# Side-chain recognition between a minibinder and a chemokine

The target was C-X-C motif chemokine 3-like from Chondrichthyes.

Target sequence: MNCKLQIATLLALILVCAHFPEASAVPRCLCLNFIERVPKKFVKDFLIIPKSSHCTKTQIILTISKGSRVMEACLNSELDQGMELITCWNRINHDIGRKEECIRPRRTRTPK

Starting minibinder: IMGIEIQLRMIEIAKKKFEAQLREVQIMLAETNRTIKEVGEHPIGDMLRKRRAKIEREMAIVEMPLEILEILKKILEKIEEEEKNN

Every structure and effect described here was computed by prediction, not measured.

## The binder's N-terminus and the target loop around Arg28

The first design carried Ile1→Asn at the binder's N-terminus, where isoleucine grazed the target's Gln6 and Ile7. Computed binding held level, and the starting design remained the best so far. Asparagine brushed only Gln6, suggesting that the hydrophobic side chain had contributed little.

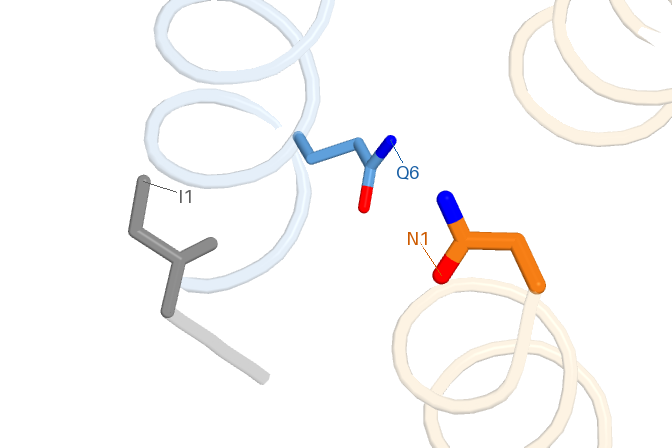
Ile1→Asn near target Gln6, with the old binder overlaid on the new pose, the old side chain gray, the new one orange and the target blue. Only one of the repeated predictions is pictured each time, with dashes for its possible hydrogen bonds; the text goes by what most predictions agree on, which may be fewer bonds.

The next design combined Ile27→Trp in the binder's first helix with Lys54→His and Glu58→Arg in its second. Ile27 had rested on target His54, Lys54 had skimmed Val26, and Glu58 had lain against Ala25 and Val26. Computed binding went down. No reliable pose emerged, so the effects of added bulk and altered charge could not be separated.

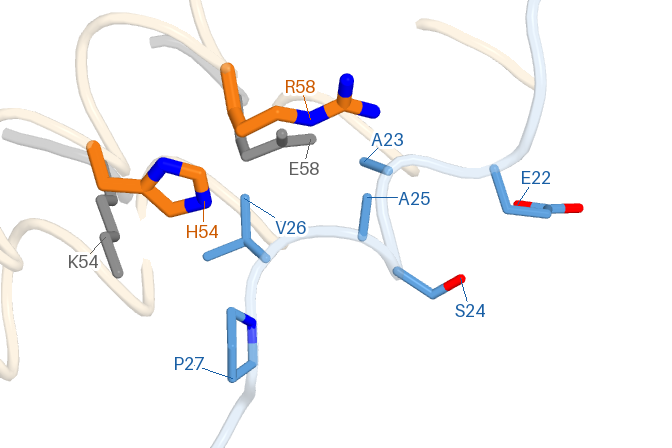
Glu58→Arg and Lys54→His beside the target stretch from Glu22 to Pro27.

Met2→Trp, Glu58→Ile and Leu76→Arg together replaced residues that touched, respectively, the target's Leu10, its Ala25 and Val26, and its Thr9. This combination sent computed binding down, and the binder could not be placed with confidence. Arginine may have fitted poorly among the second helix's hydrophobic residues, though any of the mutations could have been responsible.

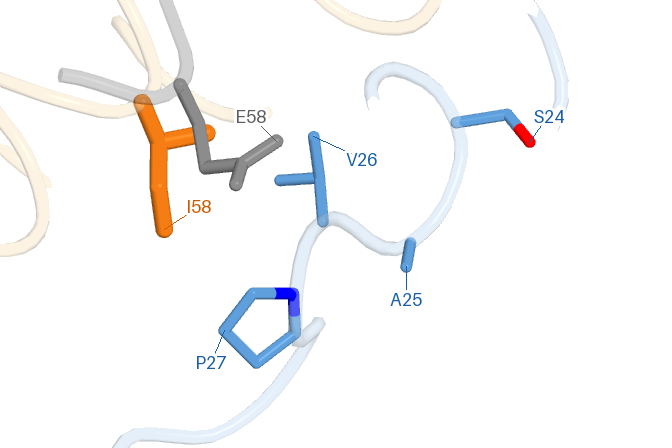
Glu58→Ile with target Ser24, Ala25, Val26 and Pro27.

Arg51→Lys changed a second-helix residue that hydrogen-bonded to the backbone of target Pro27 and Arg28 and leaned on Leu30. Computed binding went down, leaving the pose uncertain. Because lysine kept the positive charge, the likely requirement was arginine's flat guanidinium group, which can donate hydrogen bonds to neighboring carbonyls at once.

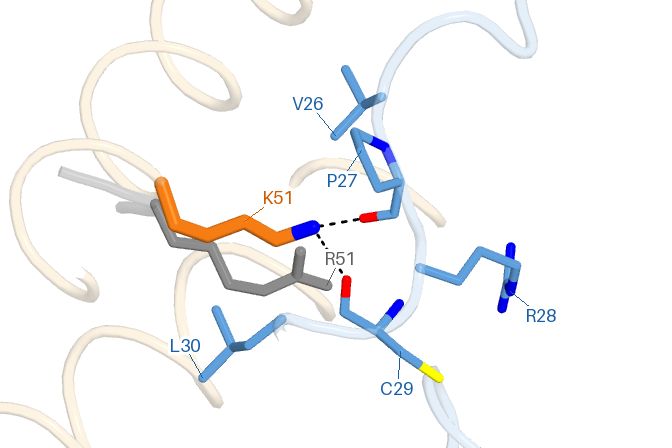
Arg51→Lys beside the target loop from Val26 to Leu30.

## Around the target's His54 and along its N-terminal helix

In the binder's first helix, Glu31→Asp shortened a side chain that hydrogen-bonded to target Ser52. Computed binding was essentially unchanged, and the mutation was not kept. Aspartate lay against target His54 and hydrogen-bonded to it instead, apparently an even exchange of polar partners.

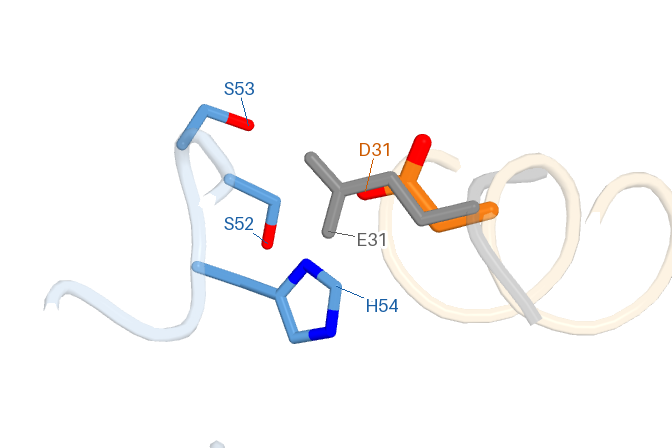
Glu31→Asp with target Ser52, Ser53 and His54.

Late in the second helix, Ile79→His replaced a residue that sat against target Asn2 and Leu5. Computed binding stayed about the same, so isoleucine was retained. Histidine preserved both contacts and added a hydrogen bond to Asn2, which may have been worth little in competition with water.

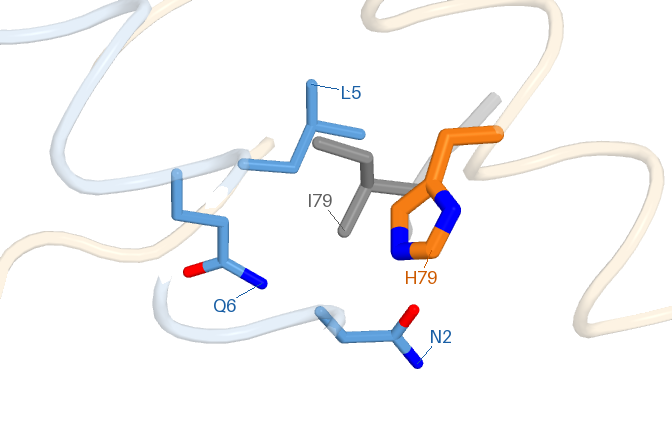
Ile79→His with target Asn2, Leu5 and Gln6.

Glu24→Leu put a hydrophobic residue where the first helix formed a salt bridge with target Arg28. Computed binding went down. The prediction gave no dependable pose, but leucine cannot pair with a positive charge, making loss of the bridge the probable cause.

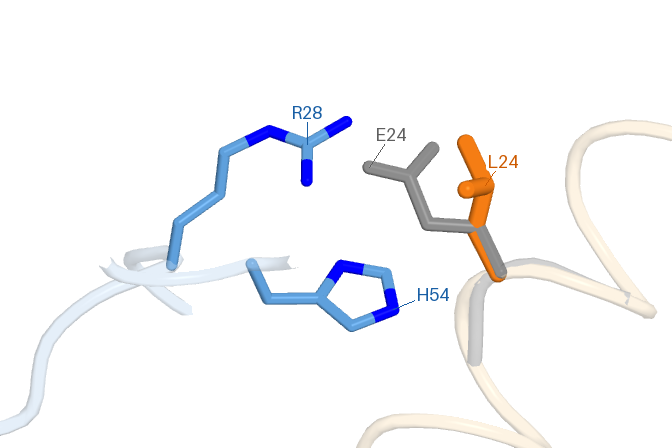
Glu24→Leu overlaid on the earlier design's pose, with target Arg28 and His54.

Ile1→Val trimmed the binder's terminal residue, which lightly touched target Gln6 and Ile7. There was no appreciable shift in computed binding, and the starting design stood. Valine settled against Ile7, but packing at this presumably mobile chain end seemed to matter little.

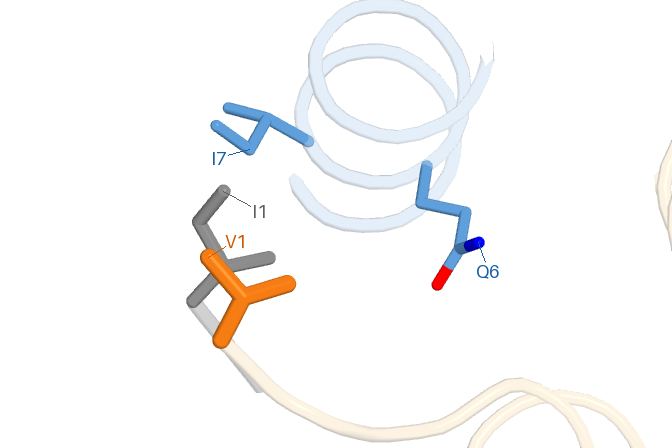
Ile1→Val with target Gln6 and Ile7.

Another design joined Gln7→Asn, Met28→Ser and Leu76→Tyr. The binder's Gln7 had hydrogen-bonded to target Thr9 and the backbone of Gln6 and Leu10, while Met28 had touched target His54 and Leu76 had touched Thr9. Computed binding went down sharply, with no trustworthy pose. Asparagine may have fallen short, serine may have lost packing, or tyrosine may have crowded the target helix; none was tested alone.

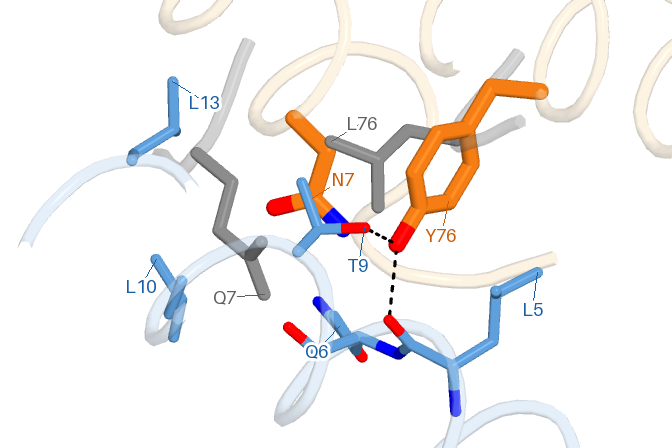
Gln7→Asn and Leu76→Tyr with target Leu5, Gln6, Thr9, Leu10 and Leu13.

## The target's strands and the edges of the interface

Near the start of the second helix, Ile44→Leu altered a residue lying on the target strand at Asp45, Phe46 and Leu47. Computed binding went up, making this the best design so far. Leucine kept Leu47 and reached target Ile61 and Glu72, while the binder's Glu31 gained a hydrogen bond to Ser53. Branching farther from the backbone probably suited the surface across the strands, and leucine also tends to favor a helix.

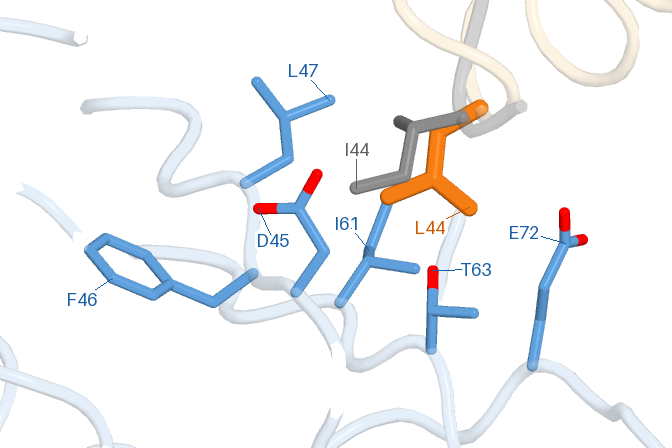
Ile44→Leu with target Asp45, Phe46, Leu47, Ile61, Thr63 and Glu72.

On the Leu44 background, Ile1→Asn replaced an isoleucine that now rested on target Ile7. Computed binding held steady, and the mutation was left behind. Asparagine only grazed target Gln6, and the binder's Met2 left Leu10 as its Gln7 gained packing on Thr9, perhaps in compensation.

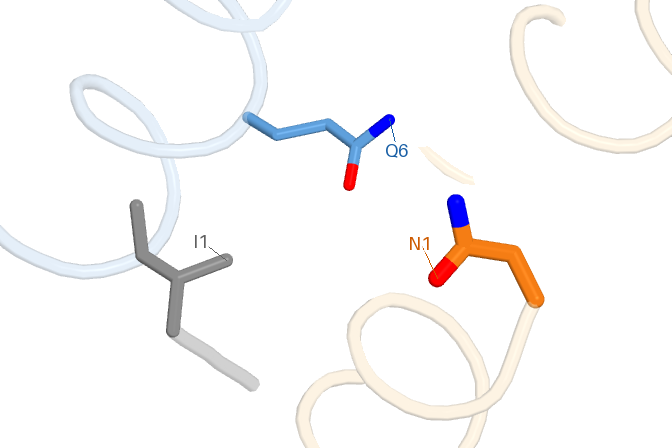
Ile1→Asn near target Gln6, with the old binder superposed on the new pose.

Lys17→Arg, His42→Ser and Pro65→Lys came as a set. Lys17 in the first helix had touched target Glu22, His42 in the connecting loop had hydrogen-bonded to target Asp45 and Lys99, and Pro65 in the second helix had lain on target Phe20. Computed binding went up by a large margin, and all three were carried forward.

Neither Arg17 nor Ser42 kept a steady target contact, whereas Lys65 lay against Val16. Elsewhere, the binder's Glu24 and Met28 gained packing on target Arg28. Proline lacks the backbone hydrogen that a helix needs for regular hydrogen bonding, so its removal plausibly steadied the second helix, although no design isolated that mutation.

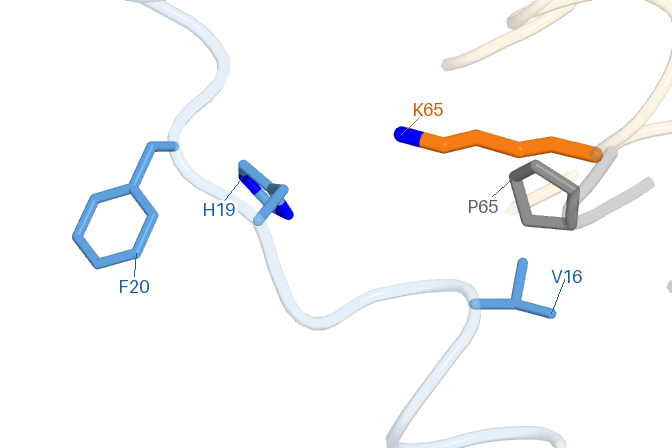
Pro65→Lys with target Val16, His19 and Phe20.

Ile1→Asn was then applied to this new best design, in which Ile1 still contacted target Ile7. Computed binding scarcely moved, and isoleucine stayed. Asparagine found no lasting partner, again suggesting that the terminal contact was dispensable.

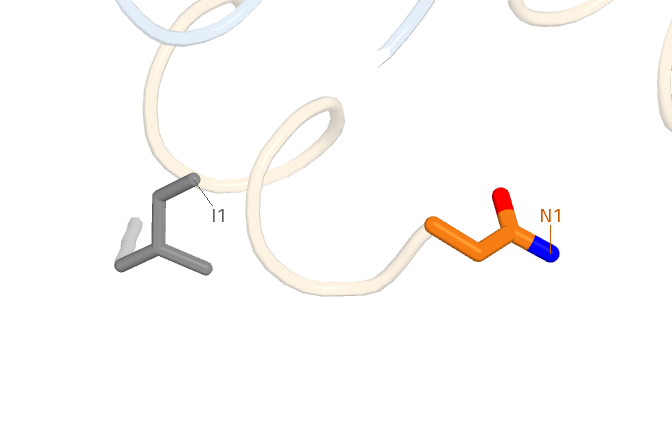
Ile1→Asn, with the old binder overlaid on the new pose and no target residue near enough to draw.

Toward the end of the first helix, Thr35→Gly removed a side chain that pressed on target Leu47. Computed binding went up, and this became the best design so far. Glycine hardly reached Leu47, and the binder's Leu44 lost that contact, but its Glu38 now met Leu47 and its Glu31 met Ile49. Although glycine usually destabilizes helices, the space it freed may have let its neighbors settle onto the strand.

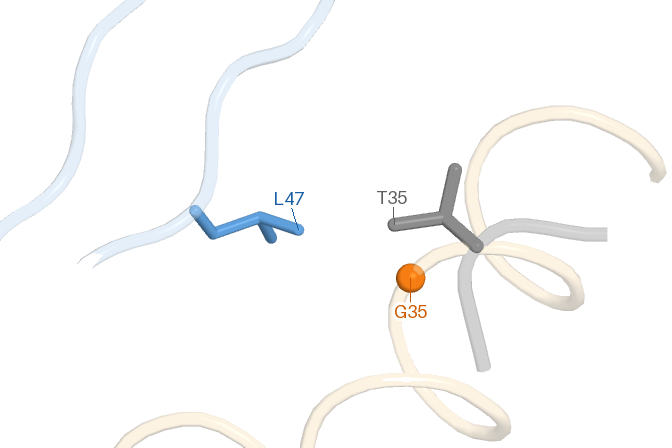
Thr35→Gly beside target Leu47.

With Gly35 in place, Ile1→Asn again exchanged the residue lying on target Ile7. Computed binding remained level, and the mutation was not adopted. Asparagine skimmed target Gln6, consistent with a tolerant position at the rim.

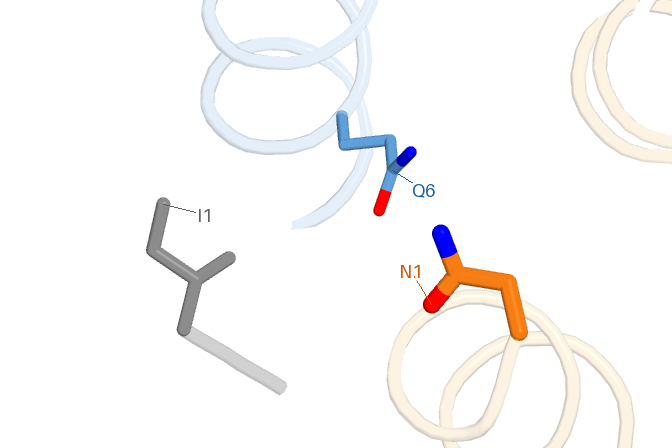
Ile1→Asn beside target Gln6, with the old binder laid over the new pose.

## The binder's second helix across the target loop

Glu58→Ser shortened a residue that by now touched target Ala25, hydrogen-bonded to the Val26 backbone and formed a salt bridge with Arg28. Relative to the best design so far, computed binding went down. Serine made no stable target contact, presumably because it lacked both the reach and the charge of glutamate.

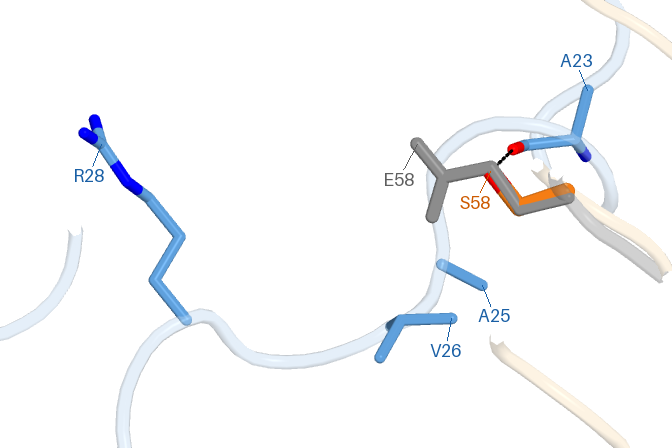
Glu58→Ser with target Ala23, Ala25, Val26 and Arg28.

Gln21→Glu, Pro43→His and Glu58→Phe were introduced together. Gln21 had grazed target Arg28, Pro43 had rested on Val70, and Glu58 had engaged Ala25, Val26 and Arg28. The set brought computed binding down. His43 added a hydrogen bond to target Glu72, but Glu21 only brushed His19, Phe58 only brushed Ser24 and Val26, and the binder's Glu24 lost its bridge to Arg28. Lost charge pairing was a likely cause, in keeping with the serine result.

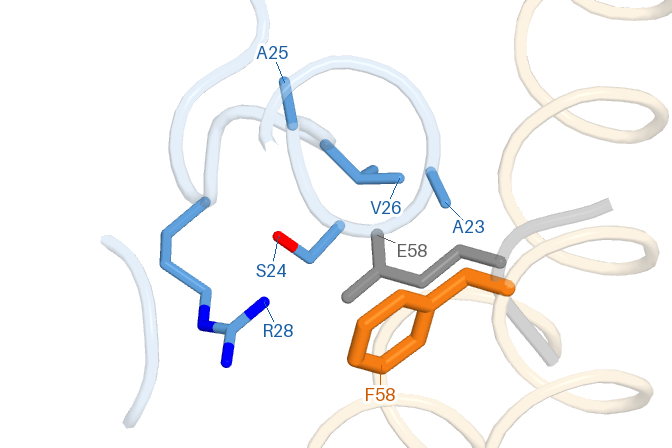
Glu58→Phe with target Ala23, Ser24, Ala25, Val26 and Arg28.

Arg51→Ala, Lys54→Phe and Leu72→Phe all fell in the second helix. Arg51 had bonded to the backbone of target Pro27 and Arg28, Lys54 had skimmed Val26, and Leu72 had nestled among Thr9, Ala12 and Leu13. Computed binding went down steeply, and no convincing pose remained. Losing arginine probably contributed, given the earlier lysine result, but either phenylalanine could have added to the cost.

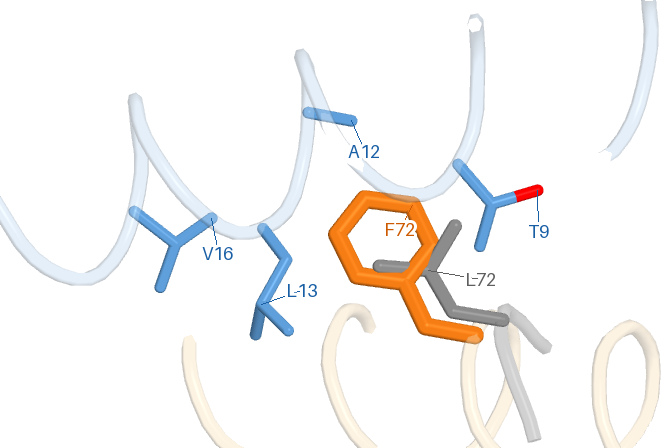
Leu72→Phe with target Thr9, Ala12, Leu13 and Val16.

## The interface as a whole

The best design overall carried Lys17→Arg, Thr35→Gly, His42→Ser, Ile44→Leu and Pro65→Lys, and its computed binding was far above that of the start.

Final sequence: IMGIEIQLRMIEIAKKRFEAQLREVQIMLAETNRGIKEVGESPLGDMLRKRRAKIEREMAIVEMKLEILEILKKILEKIEEEEKNN

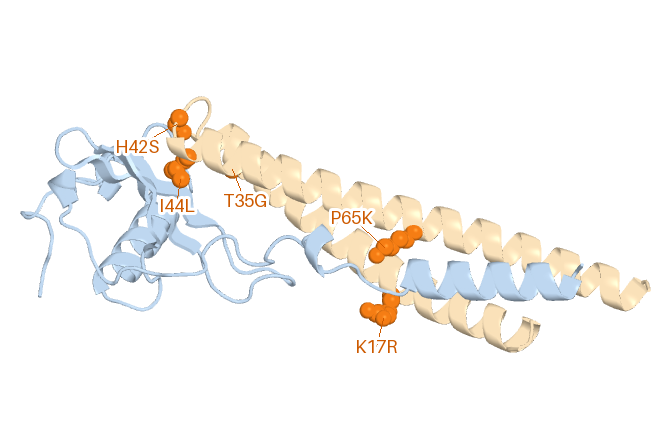
The final complex, with the target pale blue, the binder pale orange and side chains that differ from the start as orange spheres.

The predictions favored long, charged side chains at the target loop around Arg28: arginine at binder position 51 to bond with the backbone, and glutamates at 24 and 58 to pair with Arg28 itself. At the target's strands, they favored leucine at binder position 44 and glycine over threonine at 35.

Along the target's N-terminal helix, the modelled interface rested on the hydrogen bonds of binder Gln7 and a hydrophobic face including Met10, Ile11, Phe18, Ile68, Leu69, Leu72 and Leu76, none of them tested singly. Binder positions 1, 31 and 79 tolerated the replacements tried. The predictions argued against replacing Arg51, even with lysine, and against removing either acid facing Arg28. More tentatively, since the evidence came from combined mutations, they disfavored proline at 65 and bulkier residues at 72 and 76.